# Mutating a minibinder against a Trp repressor binding protein

The surface this binder covers is a β-strand with helices on either side. A strand offers backbone groups for hydrogen bonding, while the helices and nearby loops present a mix of nonpolar and charged side chains. The target is a Trp repressor binding protein from Bacillales, possibly just one domain of it, and the binder is a 68-residue miniprotein.

Target sequence: MQGGLWATGKTVNKVVSAMSSASNSHGGQEATILNLYTAMMHWGGAIIVPPGYSDDSIFAAGGNPYGTSVTQSQEDGSMVEDVQASVKHQAKRLVEIASKIHG

Starting binder: SLHKRPPPGKRSRPGGRSAAIALYVDPEPVTPEDLAPLDDADEVVVRRARSVDELVDLILEAFRSAAQ

Folding the sequences together gives this model.
């Protein structure tokens, strides 16, 4: 039986995070991010690194400590929140933590 | 009651859908076979970039693509 990547150990210690968008400010971004983390917990030892409140840019993007959450128009893709700094911070944090763990 | 959710409903609407972005940093390349179990996750974005700035650009593009 093929158990996929989880049985081979290839996801052990992978450093992962999540972000989400929706068309409404309470459009389920938080639930989507938490559901992704739940799936990642089944990836056989992945290391989940949310941003938390690790930088002021998280608050400017609406304050979701689970991950950058975006309200985004379905018509033109415009974003309500000022999220570029939060995206950059979360991505930078992920890369830095992965570098510390994997050398 | 925590299992009762509105229908997801939004996938068929014109103009796009919500993005869900899973991020990895992986010093080893991921092969197509390594990604096969992720087929069950909608809109999972797997990115390995050489710099934080490149990763940011890929993330923002993933959001824009989902809105279309």
């Amino acid at each position: 039986m093929q158990g996929g990547l989880w049985a081979t150990g290839k996801t052990v210690n992978k450093v992962v995070s999540a972000m989400s968008s929706a068309s409404n400010s309470h459009g389920g971004q938080e639930a989507t991010i938490l559901n992704l983390y739940t799936a990642m917990m089944h990836w056989g030892g992945a290391i989940i690194v949310p941003p938390g409140y690790s930088d002021d840019s998280i608050f400017a993007a609406g304050g979701n400590p689970y991950g950058t959450s975006v309200t985004q128009s379905q018509e033109d893709g415009s974003m309500v929140e000022d999220v570029q700094a939060s995206v950059k911070h979360q991505a930078k944090r992920l890369v830095e933590i992965a570098s510390k763990i994997h050398g | 009651s925590l299992h009762k959710r509105p229908p997801p409903g939004k996938r068929s609407r014109p103009g796009g859908r919500s993005a869900a972005i899973a991020l990895y940093v992986d010093p080893e390349p991921v092969t197509p076979e390594d990604l096969a179990p992720l087929d069950d996750a909608d809109e999972v974005v797997v990115r390995r970039a050489r710099s934080v700035d490149e990763l940011v650009d890929l993330i923002l593009e993933a959001f824009r693509s989902a809105a279309q």

Every structure and every effect on binding described here is computed, not measured. A script chooses the mutations, always in the binder, and each design is built on the running best and compared with it. At the outset, the binder has no reliably modelled position on the target.

## Design 1: A19V/I59V

A19V/I59V is predicted to be harmless, leaving binding about the same. These are modest nonpolar swaps in the binder's second strand and second helix. Neither version docks convincingly, so there are no contacts to compare, and the starting design stays.

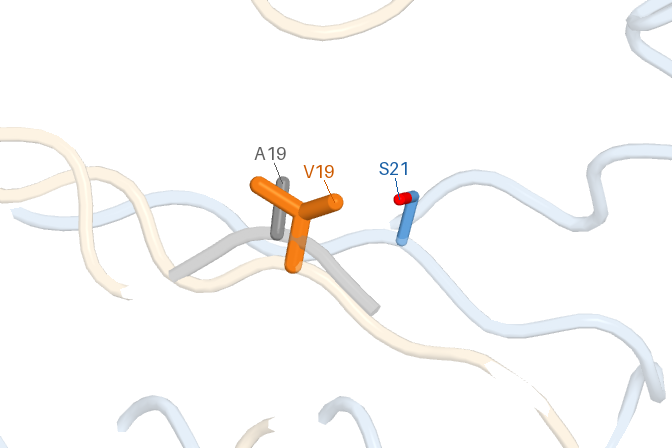
A19V near target S21, with the old side chain in gray, the new one in orange and target residues in blue. Only one of the repeated predictions is pictured each time, with dashes for its possible hydrogen bonds; the discussion ignores those that don't recur across predictions.

## Design 2: A19L/D34E

With A19L/D34E, predicted affinity increases. The binder now settles onto the target, with L19 hydrogen bonding through its backbone to target S20 and S21. E34, in the first helix, only grazes target W43. Backbone bonds do not explain a preference for leucine, and either mutation could be responsible. Both are carried forward.

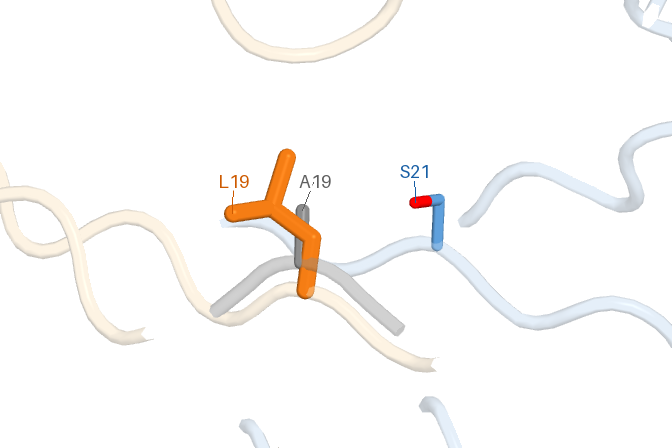
A19L beside target S21.

## Design 3: L23R/R64E

L23R/R64E is predicted to bind far worse, and the binder loses its defined placement. L23 had paired with the backbone of target S17 and rested against target M19 and L94, whereas R64 hardly reached target Q72. A charge in leucine's greasy niche is the likelier culprit. Both mutations are dropped.

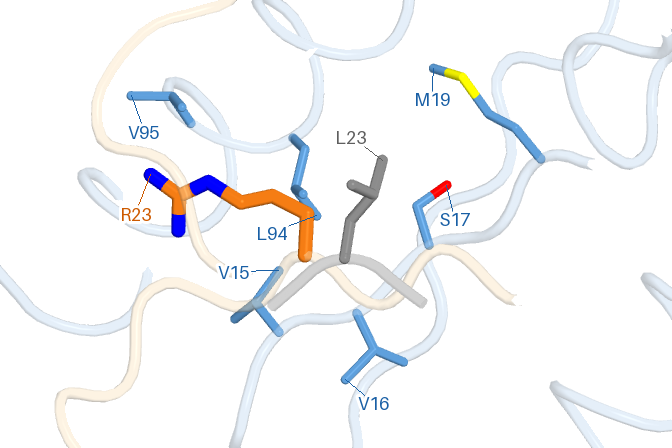
L23R, laid onto the earlier design's pose, with target S17, M19 and L94.

## Design 4: I21F/A22K

Predicted affinity decreases with I21F/A22K, and again no dependable pose emerges. In the second strand, I21 had met target M19 with both backbone and side chain, while A22 lay near target L36 and M40. A bulky ring may crowd the strand pairing, and lysine may suit those nonpolar neighbors poorly. Neither is kept.

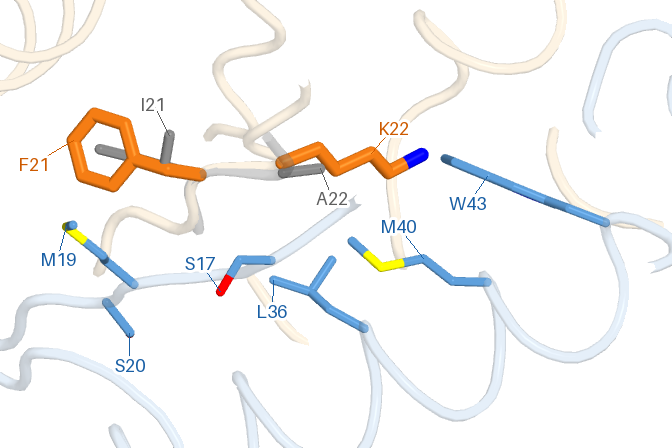
I21F and A22K with target M19, L36 and M40.

## Design 5: L23P/P37L/D39P

L23P/P37L/D39P is predicted to be helpful. P23 gives up contact with target M19 but still touches target L94 and hydrogen bonds to target S17, presumably through its carbonyl, since proline has no backbone NH.

Positions 37 and 39 previously made no lasting contact. Now L37 meets target H42, and P39 sits against target N35 and L36. Binder A22 also gains target M40, and binder Y24 gains target V16 and W43. This broader nonpolar coverage may explain the improvement, and the design becomes the running best.

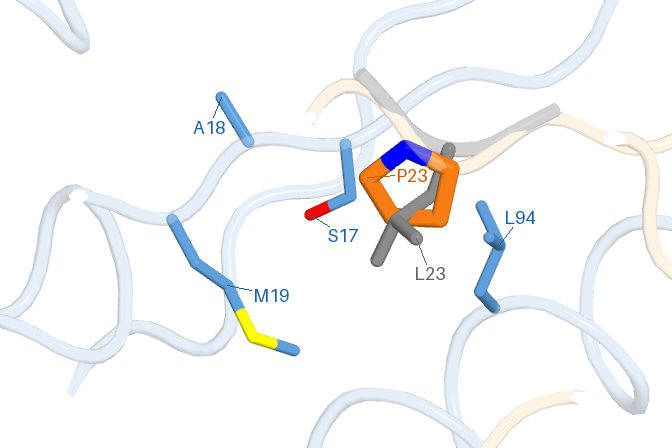
L23P with target S17, M19 and L94.

## Design 6: I21L/F63M

I21L/F63M is predicted to be very harmful. L21's backbone bonds to target S17 instead of M19, suggesting altered strand pairing. In the second helix, M63 keeps target M19 and V70 but trades target S21 for M79. Binder D26 also loses its salt bridge to target K14. Isoleucine's branched shape and phenylalanine's flat ring may matter beyond their hydrophobicity, and both stay.

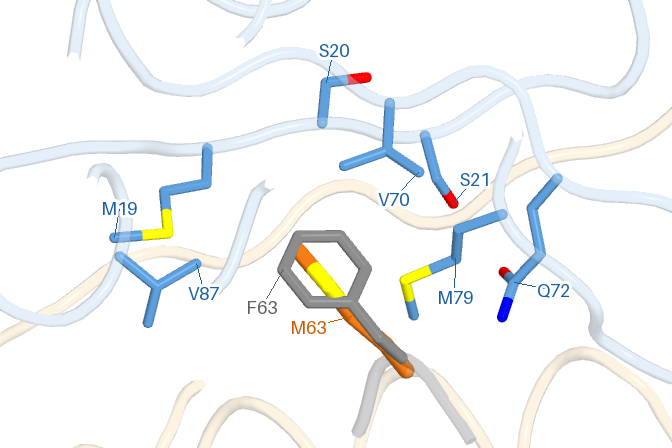
F63M among target M19, S21, V70 and M79.

## Design 7: L19Q/V30W/L37H

Predicted affinity decreases sharply for L19Q/V30W/L37H. Q19 preserves leucine's backbone bonds, and W30 adds target V16 to valine's partners, target K14 and W43. H37 leaves target H42 for the target's N-terminus. Meanwhile, binder A22 loses target M40, and binder Y24 loses target K14 and W43. The new contacts apparently fail to make up for the old, and the design is set aside.

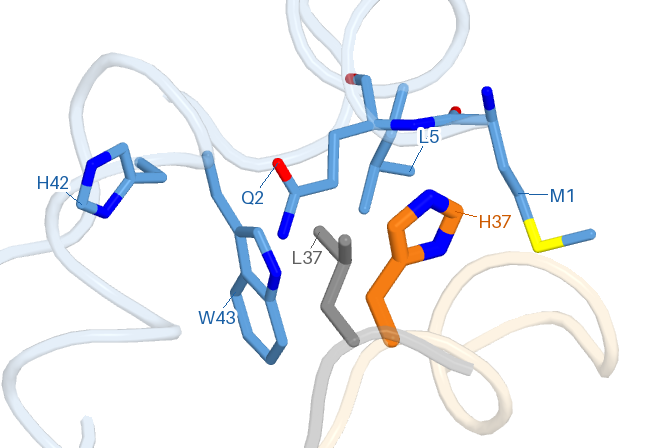
L37H with target M1, Q2, L5 and H42.

## Design 8: G16A/P23E/E28Q

The G16A/P23E/E28Q design is predicted to bind much worse and cannot be placed with confidence. Of the two loop residues, G16 had only skimmed the target and E28 had touched target T11. P23E puts a charge beside target L94, as arginine did in design 3, which suggests this site needs a nonpolar residue. Nothing carries over.

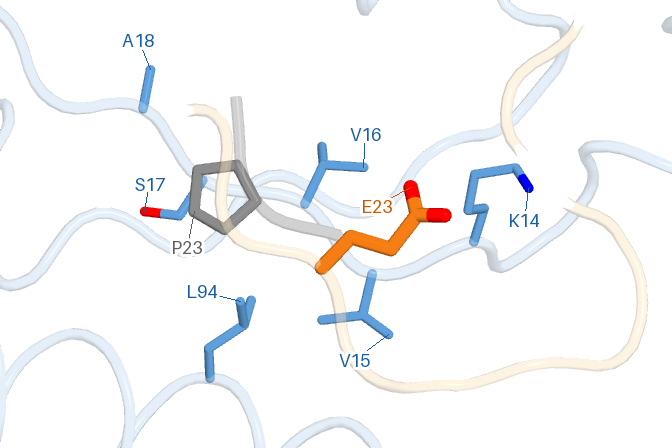
P23E near target S17 and L94.

## Design 9: S18Q/P39M

S18Q/P39M is predicted to be harmful. Q18 reaches target T32 and L36, unlike the short serine, and M39 exchanges target N35 for A39. The pose shifts, however, and binder R17 takes over L19's backbone bonds to target S20 and S21. The longer side chains may pull the strand out of register, so the running best stands.

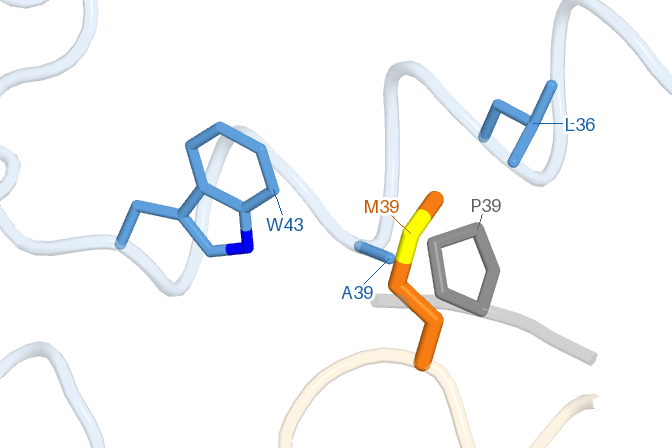
P39M with target L36, A39 and W43, the old binder laid onto the new pose.

## Design 10: L38G/A67L

With L38G/A67L, the binder is predicted to bind worse. Glycine removes a loop side chain that lay against target W43, while L67, ending the second helix, adds target Q74 to its contact with target G77. The pose moves, and binder L19 pairs with target M19 instead of S21. Losing the leucine may loosen an anchor. The pair is discarded.

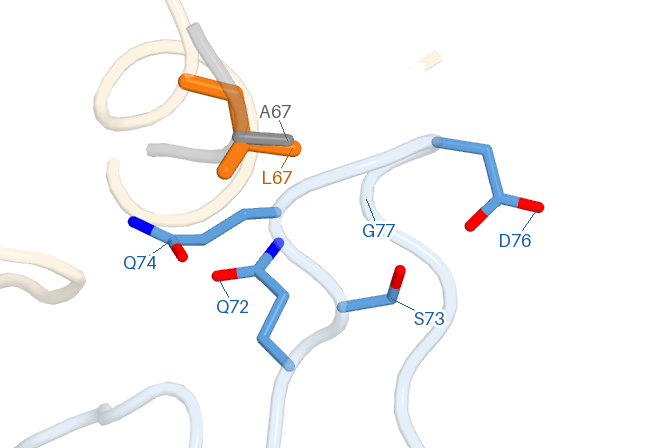
A67L beside target Q74 and G77.

## Design 11: P23I/R47A/I59A

Predicted affinity increases with P23I/R47A/I59A. I23 keeps proline's contacts with target S17 and L94, but has a backbone NH and a shape well suited to strands. Position 47, in the third strand, makes no lasting contact either way.

A59 retains target M19 and releases target V87, which binder V56 now touches, while binder V52 gains target A91. A smaller residue at 59 may let the helix settle more snugly, although its effect is not isolated. All three mutations join the running best.

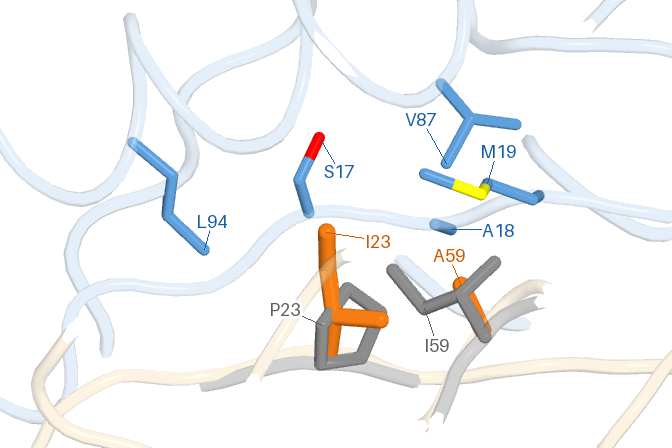
P23I and I59A with target S17, M19, V87 and L94.

## Design 12: I23P/V56T

I23P/V56T is predicted to bind far worse. This time proline loses the backbone bond to target S17, and nearby binder V25 loses target L94. In the second helix, T56 keeps target K88 but not V87. Proline was tolerated in design 5, so its cost may depend on its surroundings, and the threonine could contribute too. The running best is unchanged.

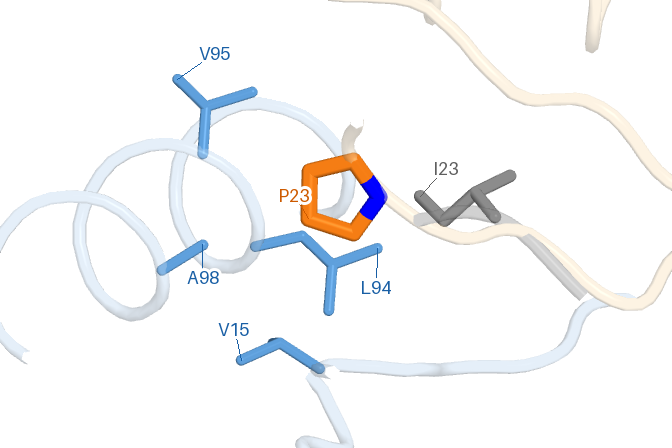
I23P with target V15, L94, V95 and A98, the old binder laid onto the new pose.

## Design 13: R17F/P27M/F63K

R17F/P27M/F63K is predicted to be severely harmful, leaving no trustworthy pose. R17 had hydrogen bonded to target S23 and leaned on target Q74, while P27 had no stable partner. F63 had nestled among target M19, V70 and M79, where burying a charged lysine is probably costly. All three are rejected.

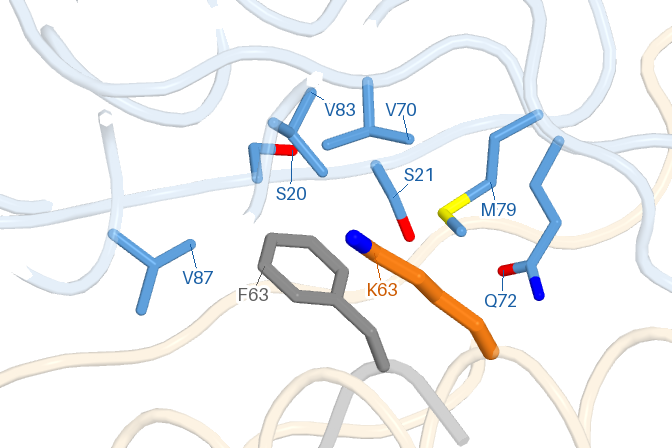
F63K among target S21, V70, Q72 and M79.

## Design 14: A20Q/L38A/A59V

A20Q/L38A/A59V brings a large decrease in predicted affinity. Q20 adds target T32 to its contact with target L36, and V59 regains target V87. But A38 cannot reach target L36 and W43 as leucine did. Binder V30 also loses target W43, and binder E34 loses its salt bridge to target K14. As in design 10, shrinking position 38 may undermine this patch. None is kept.

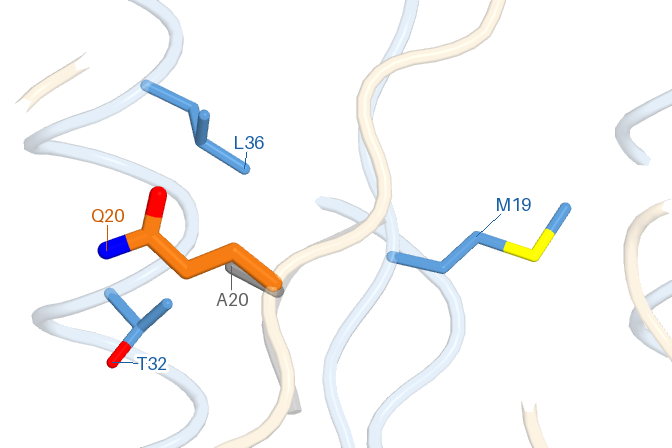
A20Q with target M19, T32 and L36.

## Design 15: L38Y/R50W/V52L

The L38Y/R50W/V52L variant is predicted to bind much worse. Tyrosine at 38 finds no lasting contact, so size alone does not seem to replace leucine's fit. W50 loses arginine's faint contact with target V95, and L52 keeps target A91 and K92 but also misses V95. The salt bridge from binder E34 to target K14 again disappears, and the design is dropped.

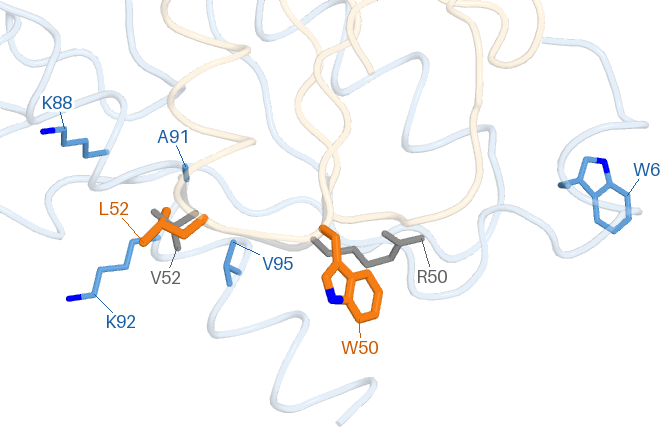
V52L and R50W with target A91, K92 and V95.

## Design 16: D26G/V56T

D26G/V56T is predicted to be helpful. The loop at 26 gives up contact with target K14 and just brushes target H102. T56 again keeps target K88 and loses V87, while binder V52 gains target K88. These contacts do not explain the gain, though glycine may relax the loop. Threonine's tolerance here points toward I23P as the problem in design 12. This becomes the running best.

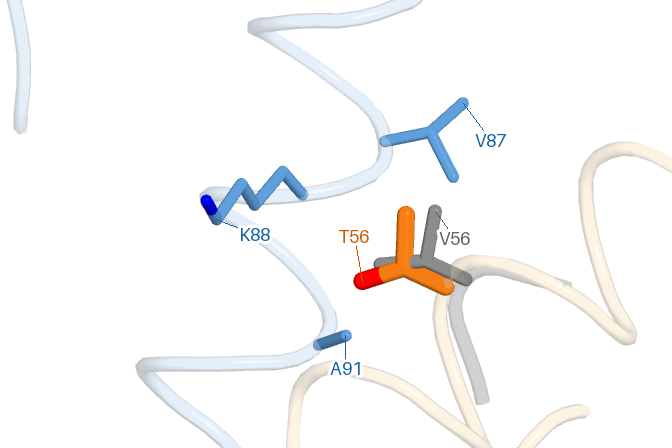
V56T with target V87, K88 and A91.

## Design 17: S1Q/S18T

S1Q/S18T is predicted to be harmless, with essentially unchanged binding. Position 1 has no lasting target contact in either form. T18, like serine, only skims target S21 and A22, now also brushing target G27. Both seem peripheral, and neither mutation is adopted.

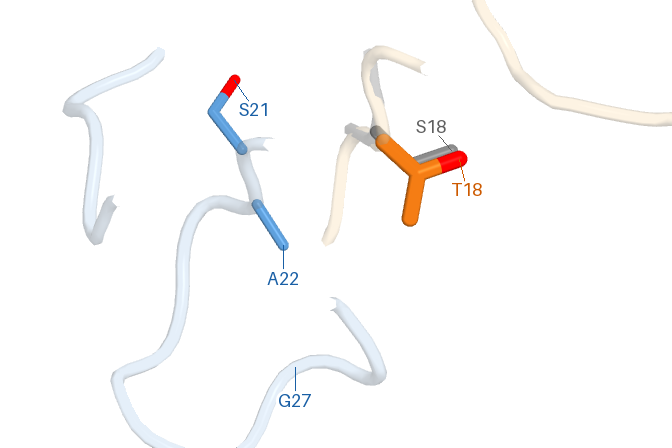
S18T near target S21, A22 and G27.

## Design 18: R17Q/V30L/L55S

Predicted affinity decreases steeply with R17Q/V30L/L55S. Q17 keeps backbone pairing with target S23 and gains a hydrogen bond to target Q74. L30 adds target K14 alongside W43, and S55 still touches target A91, though with much less nonpolar surface than leucine. Elsewhere, binder G15, A22 and V52 lose target N24, M40 and K88, respectively. The loss may be spread across the interface, and the running best stays.

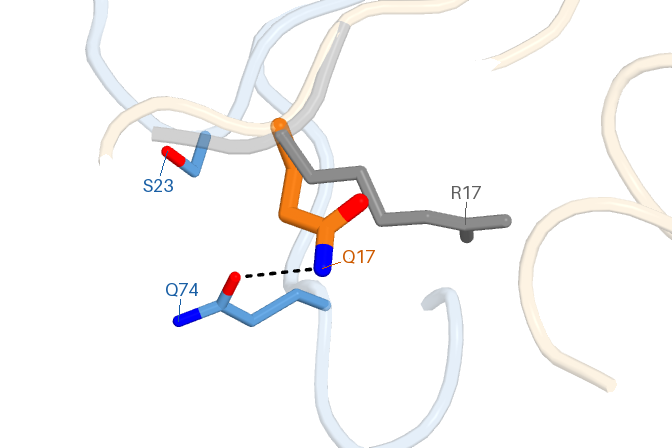
R17Q with target S23 and Q74.

## What this target wants

The best design overall is design 16, carrying A19L/L23I/D26G/D34E/P37L/D39P/R47A/V56T/I59A. It has a confidently modelled interface and is predicted to bind far better than the start.

Final binder: SLHKRPPPGKRSRPGGRSLAIAIYVGPEPVTPEELALLPDADEVVVARARSVDELTDLALEAFRSAAQ

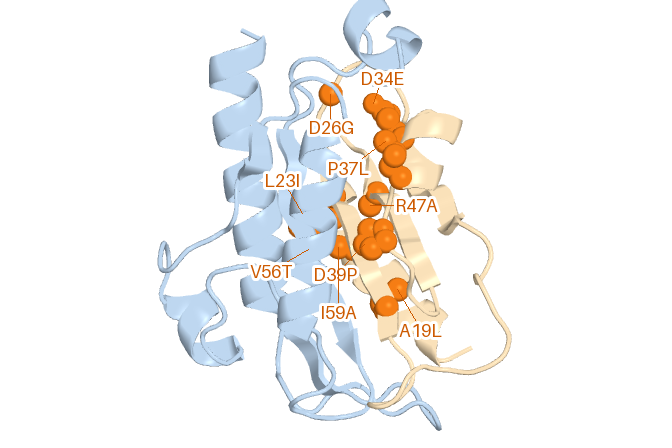
The final complex, with the target in pale blue, the binder in pale orange and side chains that differ from the start as orange spheres.

Because the mutations came in groups, individual preferences remain inferences. Above all, the predictions favor strand pairing: the backbones of binder R17, L19, I21, I23 and V25 bond to target S23, S21, M19, S17 and V15, respectively. Branched nonpolar residues at binder 21, 23 and 25 cover target M19 and L94, while small alanines at 20 and 22 face target L36 and M40.

On one side of the strand, the predictions favor leucine at binder 38 and compact nonpolar residues at 30 and 39, covering target L36 and W43, with binder E34 forming a salt bridge to target K14. On the other, they favor binder V52, L55 and L60 along the target's long helix, a small residue at 59, and phenylalanine at 63 against target M19, V70 and M79.

They disfavor charges at binder 22, 23 and 63, replacing I21 or L38, and returning to proline at 23. Longer side chains that add a contact while disturbing the strand pairing are also best avoided.